Side-chain changes in a minibinder against 4-hydroxybenzoyl-CoA thioesterase

A single phenylalanine marks the site we are looking at, sitting at the head of a long strand whose backbone is open to a partner. Our target is 4-hydroxybenzoyl-CoA thioesterase from Pseudomonadota, and our binder is a miniprotein of 66 residues. Every structure here is a prediction, and every verdict rests on computed interface scores, with no affinity measured.

The target sequence is: MAKEEFRHTIPLRVRWSEVDPQSIVFNAHYLTYCDICVTEYWRALGIRYPEDVLHAHGVDIFVVKSTLEYHASARFDDELELRGRMARLGRSSMLFRVEMYRGDEHLITGEIVYVCADPATQKSAAIPGVVREIIEGYEVVKPAG

The starting binder is: HRRRRPVIEIYQKPAWLKDLEEAAAEDEDYPFPDPEDVDPDNPDMSRITIDTPYGTTVIIEKWVDD

Computed backbone of the complex, before any changes:
Amino acid sequence: MAKEEFRHTIPLRVRWSEVDPQSIVFNAHYLTYCDICVTEYWRALGIRYPEDVLHAHGVDIFVVKSTLEYHASARFDDELELRGRMARLGRSSMLFRVEMYRGDEHLITGEIVYVCADPATQKSAAIPGVVREIIEGYEVVKPAG
Amino acid sequence: HRRRRPVIEIYQKPAWLKDLEEAAAEDEDYPFPDPEDVDPDNPDMSRITIDTPYGTTVIIEKWVDD
């Protein structure tokens, strides 16, 4: 996607503990980078976990699907730009898209699907209306759905 | 001389979340995969299923064309 379609971006430098002997990032660490990106996303929106979700609305958020597409490898000491956006909002589900760049080079595409659920009923629950409104007001490209 | 890249999909179904498949079907792109949907003879795909009393994880690895 074009860079202008991502309001949320964060820098990340690849560390020694994240690479193999060939100085290439182990693939599993890209999931951690997605998690870092979404954690900072909630912080940028002013949405605190668990206060503004679980405690305020009785709803928790769970990962149910993660997709990683590998275009090229990141290497030790690369300065990455993690670009994140909420690509889709369903009734209970959210799709967060992460694109990882080194300069102009697109290295990784990640898509993480979250589901809102009520632990007391053990069922999915609607995205809290205030959370949906904050996300929709933040994004340059309105989430699908 | 086609270039191919790996794609990894990880599906997680907690045992306690009773309506996950129904909730997920509200998104067109999220059917939880049936273990039998992966063709065992397709050399470009693999599947690993991890079943525990606490939930099921399915990991699908694919190779796709550029």

Let's walk along the starting interface. The binder's first strand pairs with the target through backbone hydrogen bonds to Tyr70, Leu68, Ser66 and Val64. A binder loop, Trp16 to Asp19, then meets that phenylalanine, Phe62, and the target's Gln122 to Ser124. Finally, the binder's first helix runs toward target Arg88 and Arg91. Each trial is made from, and compared with, the best design so far, which we call the parent sequence.

Trial 1. P6V leaves computed binding about where it was. The binder's Pro6, early in the first strand, shares a backbone hydrogen bond with target Tyr70 and rests against that residue. Valine does both as well, so the proline ring seems dispensable. The parent sequence stays as it is.

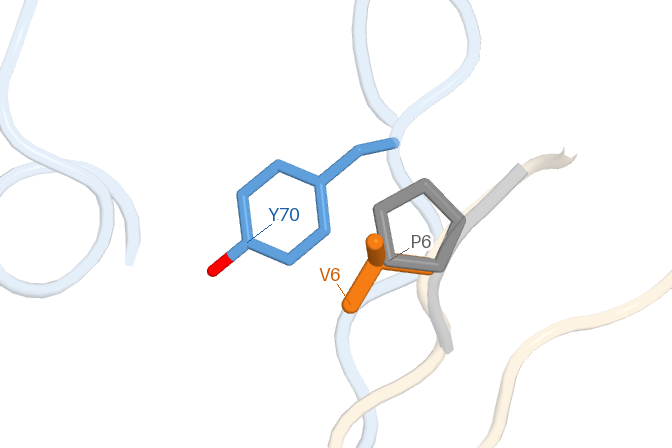
P6V beside target Tyr70, with the old side chain in gray, the new one in orange and the target's residues in blue. Dashes in these pictures mark polar contacts in a single prediction; the text follows the consensus of the predictions, so the two can differ.

Trial 2. I10T is far inferior by the score. The binder's Ile10 sits within the paired strand, its backbone bonded to target Ser66, and with threonine the binder can no longer be placed reliably. Threonine keeps the branched shape but is smaller and polar, so the position may need hydrophobic bulk.

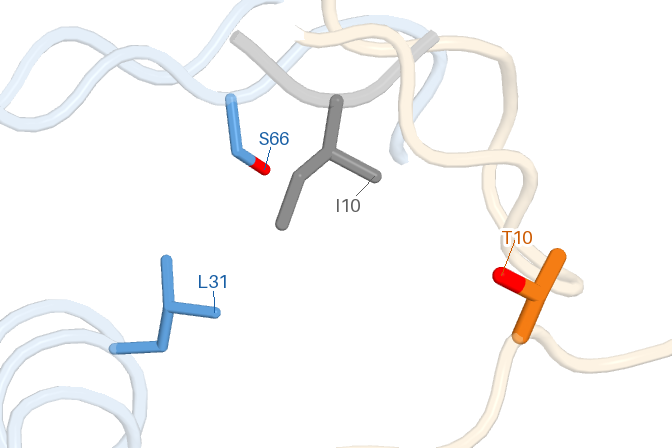
I10T near target Leu31 and Ser66, with the variant overlaid on the parent's pose.

Trial 3. With E26D, the modelled interaction is essentially unchanged. Glu26, on the binder's helix, lies against target Arg91 and forms a salt bridge with it. The shorter aspartate holds no lasting contact, while the binder's Asp27 settles against target Ser93. That salt bridge apparently adds little, and we keep the parent sequence.

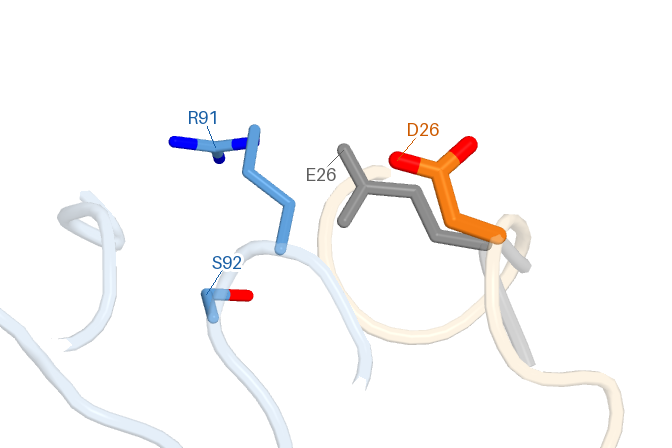
E26D with target Arg91 and Ser92.

Trial 4. L17H+E26W is predicted to destabilize the complex. In the binder's loop, Leu17 leans on target Lys123, whereas histidine leans on Phe62. On the helix, tryptophan trades the Arg91 salt bridge for contact with target Gly90 and Ser93, including a hydrogen bond to the serine. The binder's Trp16 also loses target Ala117, and its Asp19 loses a bond to Ser124. A disturbed loop could be the cause, but we cannot separate the two changes.

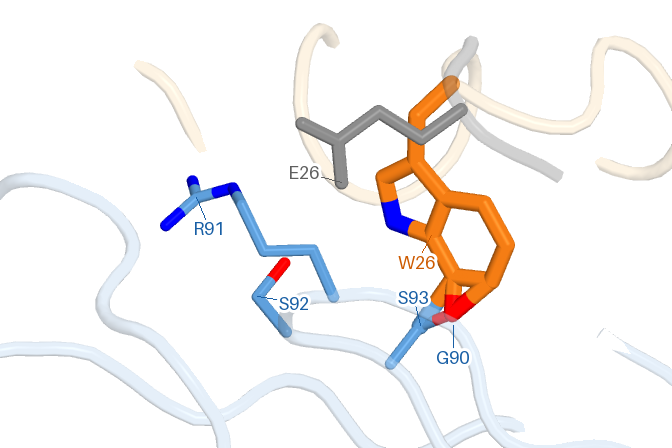
E26W among target Gly90, Arg91, Ser92 and Ser93.

Trial 5. I10L sends computed binding sharply down. The parent's backbone bond to target Ser66 gives way to a model with no dependable binding arrangement. Leucine matches isoleucine in size and greasiness, so hydrophobic bulk alone is insufficient. Isoleucine branches right next to the backbone, which favors strands, and the position plausibly needs both properties.

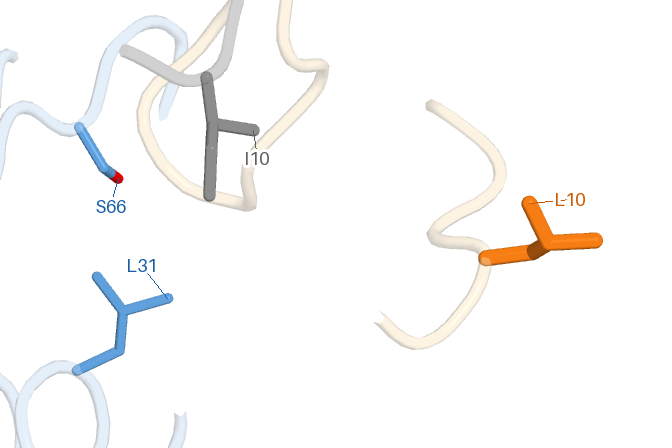
I10L superimposed on the parent's pose, alongside target Leu31 and Ser66.

Trial 6. D27V makes the modelled interaction stronger. Asp27, on the binder's helix, has a salt bridge to target Arg88 and a hydrogen bond to Ser93. Valine still lies against Arg88, bonds to it through the backbone, and nestles among target Leu89, Ser93, Leu95 and Val113. The binder's loop gains too, with Trp16 reaching target Asp118 and Pro119, and Leu17 reaching Ala117. Despite its arginine, this patch seems to prefer a nonpolar partner. This becomes the parent sequence.

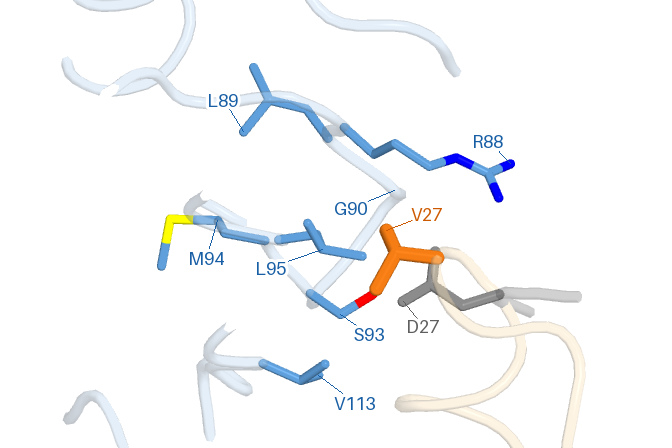
D27V surrounded by target residues including Arg88, Leu89, Ser93, Leu95 and Val113.

Trial 7. D19V+A23Y is predicted to destabilize the complex severely. The binder's Asp19 hydrogen-bonds to both the backbone and side chain of target Ser124, while valine only touches Lys123. On the helix, Ala23 rests on target Val115 and bonds through its backbone to Ser93; tyrosine adds contact with Val64 but gives up that bond. Either loss of hydrogen bonding could be responsible.

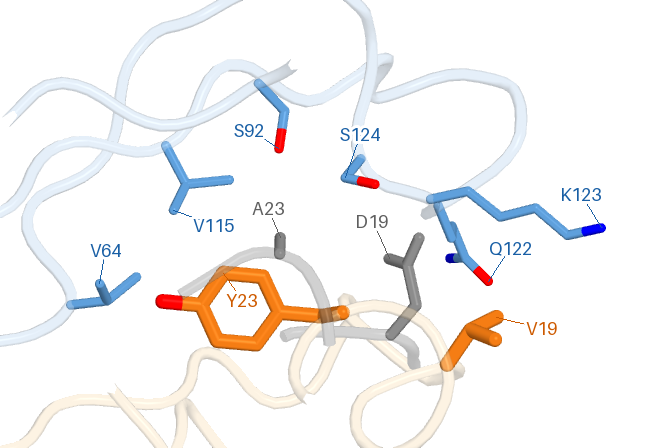
D19V+A23Y with target Val64, Ser92, Val115 and Gln122 to Ser124.

Trial 8. With D19P, computed binding drops steeply. Proline keeps none of the aspartate's contacts with target Lys123 and Ser124, and the binder's neighboring Trp16, Leu17 and Leu20 all lose some packing. New contacts from binder Asp29 and Tyr30 do not compensate. The missing hydrogen bonds probably matter, and the rigid ring may also distort the loop.

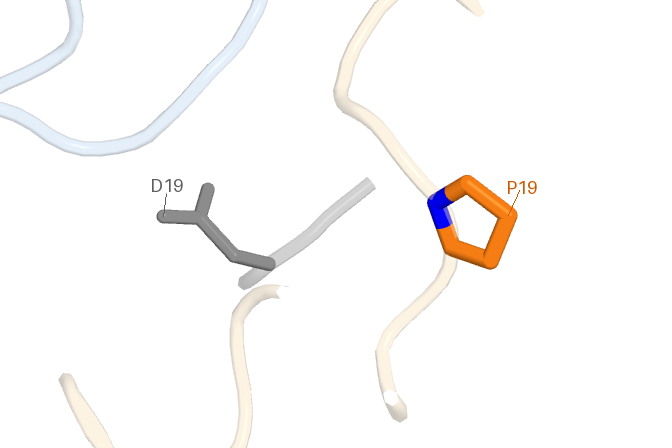
D19P with the parent binder overlaid on the new pose, and no target residue near enough to draw.

Trial 9. P6L+Q12R comes out about level by the score. At opposite ends of the binder's paired strand, both new residues preserve the old backbone bonds and packing, Leu6 with target Tyr70 and Arg12 with Val64. The arginine adds a hydrogen bond to target Ser66, while the binder's Arg5 slips off Tyr70 and His71. Neither change is carried forward.

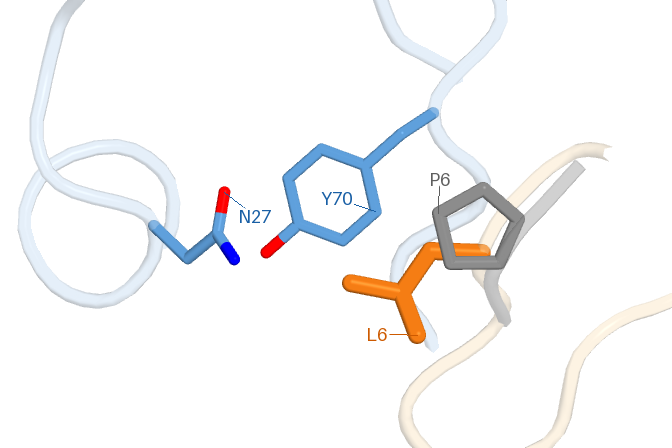
P6L next to target Asn27 and Tyr70.

Trial 10. L17P weakens the modelled interaction. Proline retains the leucine's contacts with target Ala117 and Lys123 and even adds Phe62, so its own contacts don't explain the result. Elsewhere, binder Lys18 stops resting on target Gln122, and Glu26 loses its salt bridge. Perhaps the loop accommodates proline's restricted backbone poorly.

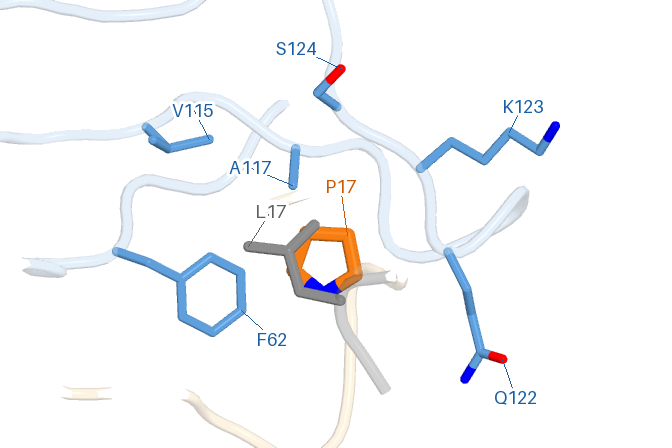
L17P amid target Phe62, Val115, Ala117 and Gln122 to Ser124.

Trial 11. D19E is inferior by the score. Glutamate has the same charge with one more methylene, yet it maintains none of the aspartate's contacts with target Lys123 and Ser124. This suggests that reach is decisive here: a short side chain puts its oxygens where the serine can bond to them.

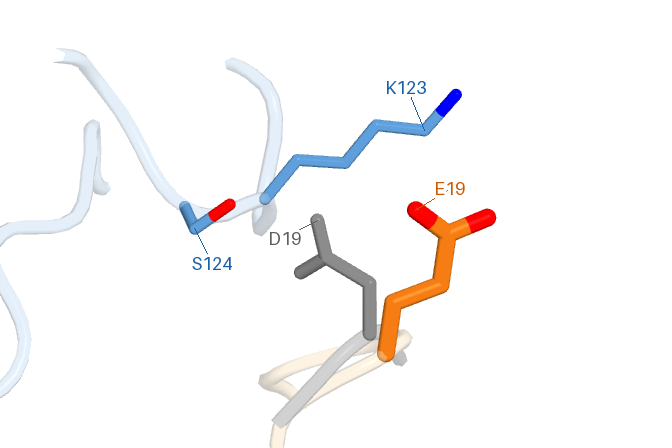
D19E beside target Lys123 and Ser124.

Trial 12. With K18A+D19K, the modelled interaction gets much weaker. The binder's Lys18 lies along target Gln122 and pairs with its backbone, and alanine does neither. Lysine at 19 abandons target Ser124 and only grazes Gln122. The loop seems to let go, which fits the earlier changes at 19, although the alanine may contribute.

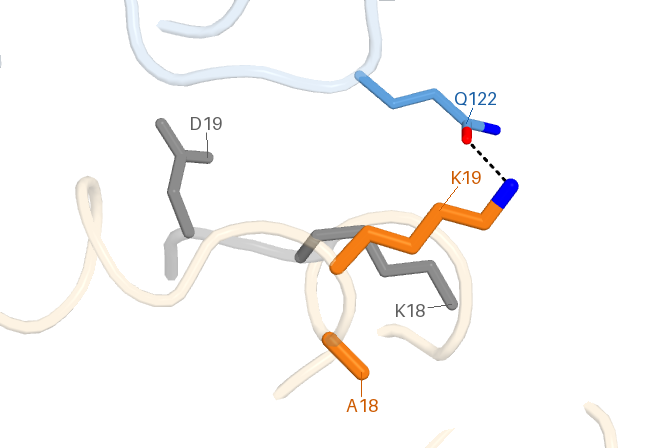
K18A+D19K near target Gln122, with the parent binder superimposed on the new pose.

Trial 13. P31H is predicted to stabilize the complex. Position 31 lies in the binder's loop after the helix, and neither proline nor histidine makes a persistent contact with the target. The contacts offer no explanation, though an indirect effect on loop shape is possible. Notice that binder Glu26 loses its salt bridge to target Arg91, which again looks expendable. The parent sequence now carries D27V+P31H.

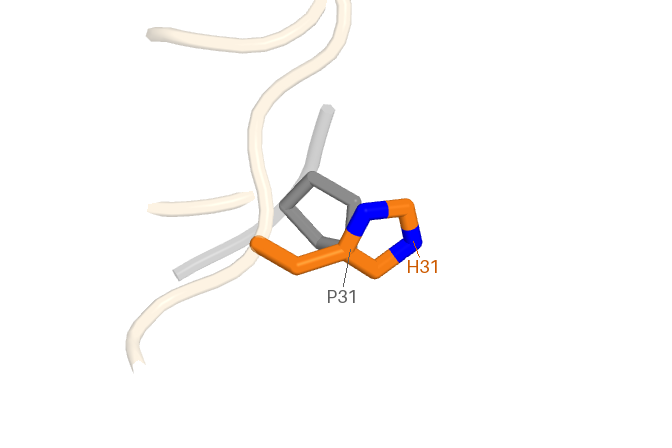
P31H, with no target residue within drawing distance.

Trial 14. I10T, made on this new parent sequence, takes computed binding far down. Here the binder's Ile10 touches target Leu31 as well as pairing with Ser66, and the threonine variant once more has no trustworthy placement. That leucine offers a likely reason why a polar side chain suits the position so poorly.

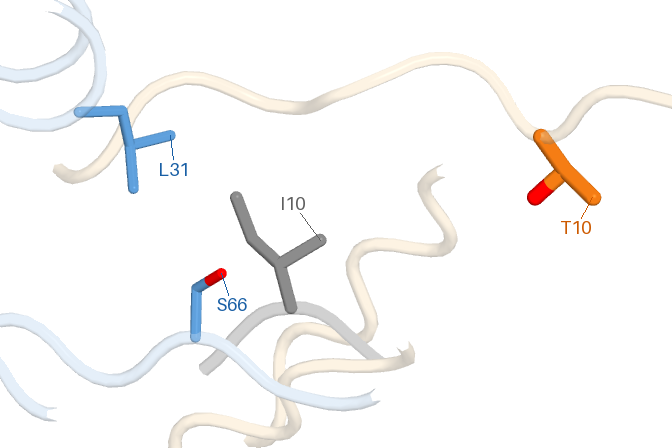
I10T placed on the parent's pose, with target Leu31 and Ser66.

Trial 15. K18D makes no real difference by the score. Aspartate gives up the lysine's packing and additional hydrogen bond with target Gln122, but the bond between the two backbones survives. Since even a charge reversal is tolerated, the backbone appears to do the work at binder position 18. We keep the lysine.

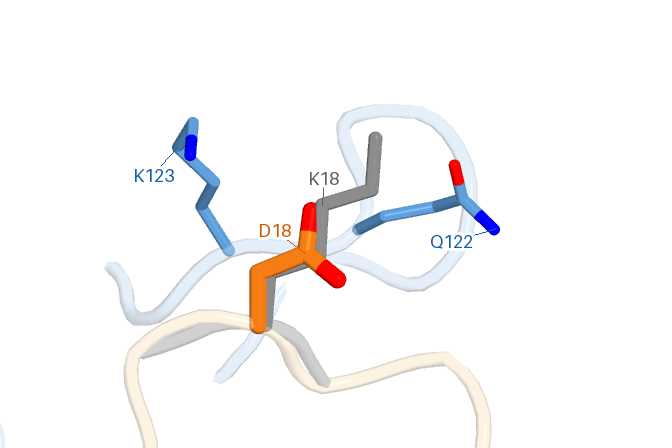
K18D alongside target Gln122 and Lys123.

Trial 16. With W16Q, computed binding goes down. The binder's Trp16 spreads across target Phe62, Ala117, Asp118, Pro119 and Gln122, whereas glutamine merely brushes Phe62 and Gln122. Nearby binder residues find new contacts, including Pro14 on target Phe62, but these apparently cannot replace a broad aromatic face.

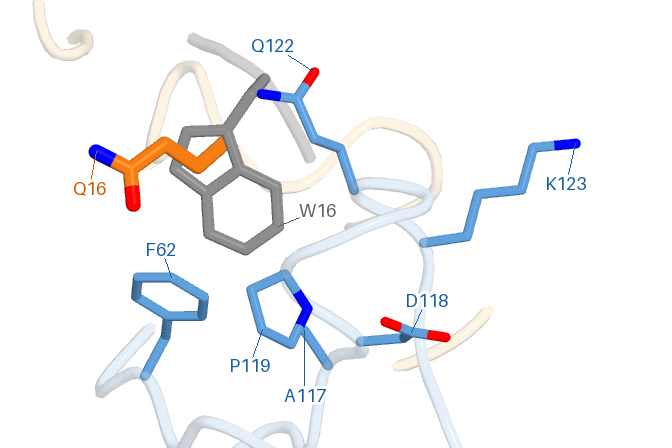
W16Q against target Phe62, Ala117 to Pro119, Gln122 and Lys123.

Trial 17. P6L+R47M is superior by the score. Leu6 reproduces the proline's backbone bond and packing with target Tyr70. Position 47, on the binder's second strand, has no lasting target contact as either arginine or methionine, so the contacts leave the gain unexplained. P6L is neutral alongside Q12R, but neither present change is tested alone, and the credit stays with the pair. Both enter the parent sequence.

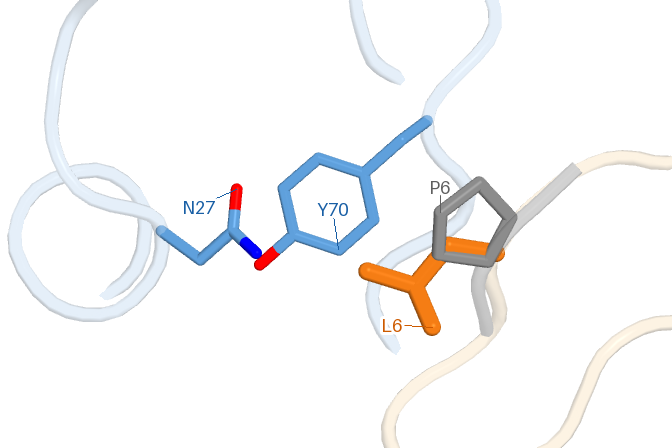
P6L with target Asn27 and Tyr70 in view.

Trial 18. E9I+D19N leaves the modelled interaction about as strong as before. On the binder's strand, isoleucine rests on target Lys65 just as Glu9 does, although binder Tyr11 loses its hydrogen bond to that lysine. Asparagine at 19 keeps the bonds to target Ser124's backbone and side chain. It is neutral and aspartate-sized, which supports the idea that geometry matters more than charge here. The parent sequence is retained.

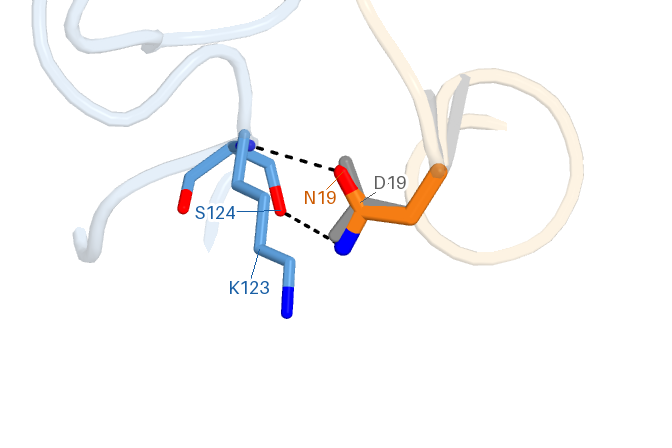
D19N next to target Lys123 and Ser124.

Trial 19. I8P+A23L is predicted to destabilize the complex greatly. Proline keeps Ile8's contact with target Tyr70 and a backbone bond to Leu68, which it now touches too. Leucine at 23 stays on target Val115 but loses the backbone bond to Ser93, and the binder's loop sheds some packing. Proline may strain the strand, or leucine may crowd the helix; this trial cannot tell us which.

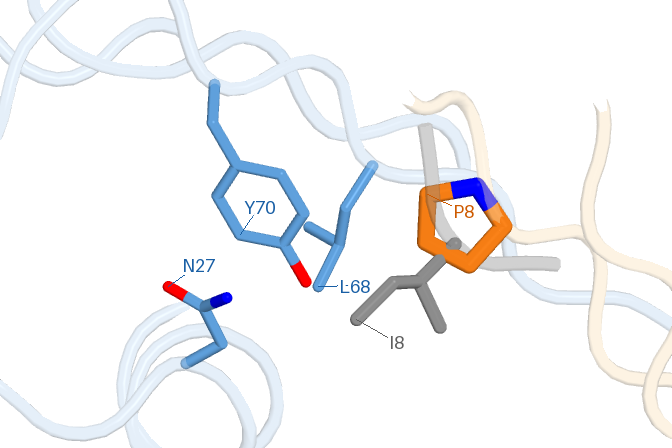
I8P near target Asn27, Leu68 and Tyr70.

The best design overall is therefore that of trial 17, which carries P6L+D27V+P31H+R47M. It is far superior to the start by the score, and its interface is predicted with confidence.

Its sequence is: HRRRRLVIEIYQKPAWLKDLEEAAAEVEDYHFPDPEDVDPDNPDMSMITIDTPYGTTVIIEKWVDD

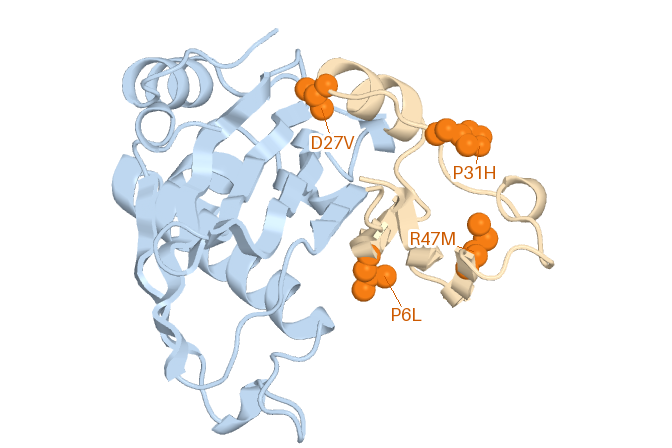
The whole final complex, with the target in pale blue, the binder in pale orange and the side chains that differ from the start as orange spheres.

So what does this target want? The predictions favor, first, a binder strand that pairs with the target's backbone from Val64 to Tyr70. Binder position 6 accepts proline, valine or leucine, but position 10, facing target Leu31, calls for isoleucine, with both threonine and leucine to be avoided.

Second, they favor a loop held at both ends. Binder position 16 does best with a large aromatic side chain over target Phe62 and Pro119, and position 19 with a short hydrogen-bonding one, aspartate or apparently asparagine, at target Ser124. Proline at 17 or 19 lowers computed binding, as does the longer glutamate at 19. Position 18 seems to need mainly its backbone bond to target Gln122.

Third, they favor a small hydrophobic residue, valine, at binder position 27, tucked against target Leu89 and Leu95, over a salt bridge to Arg88. The salt bridge to target Arg91 appears optional. Alanine is the cautious choice at binder position 23, and isoleucine at 8, although their replacements appear only in paired changes. Positions 31 and 47 feature in predicted gains without a steady hold on the target, so they are worth varying, but they give us no rule about interface chemistry.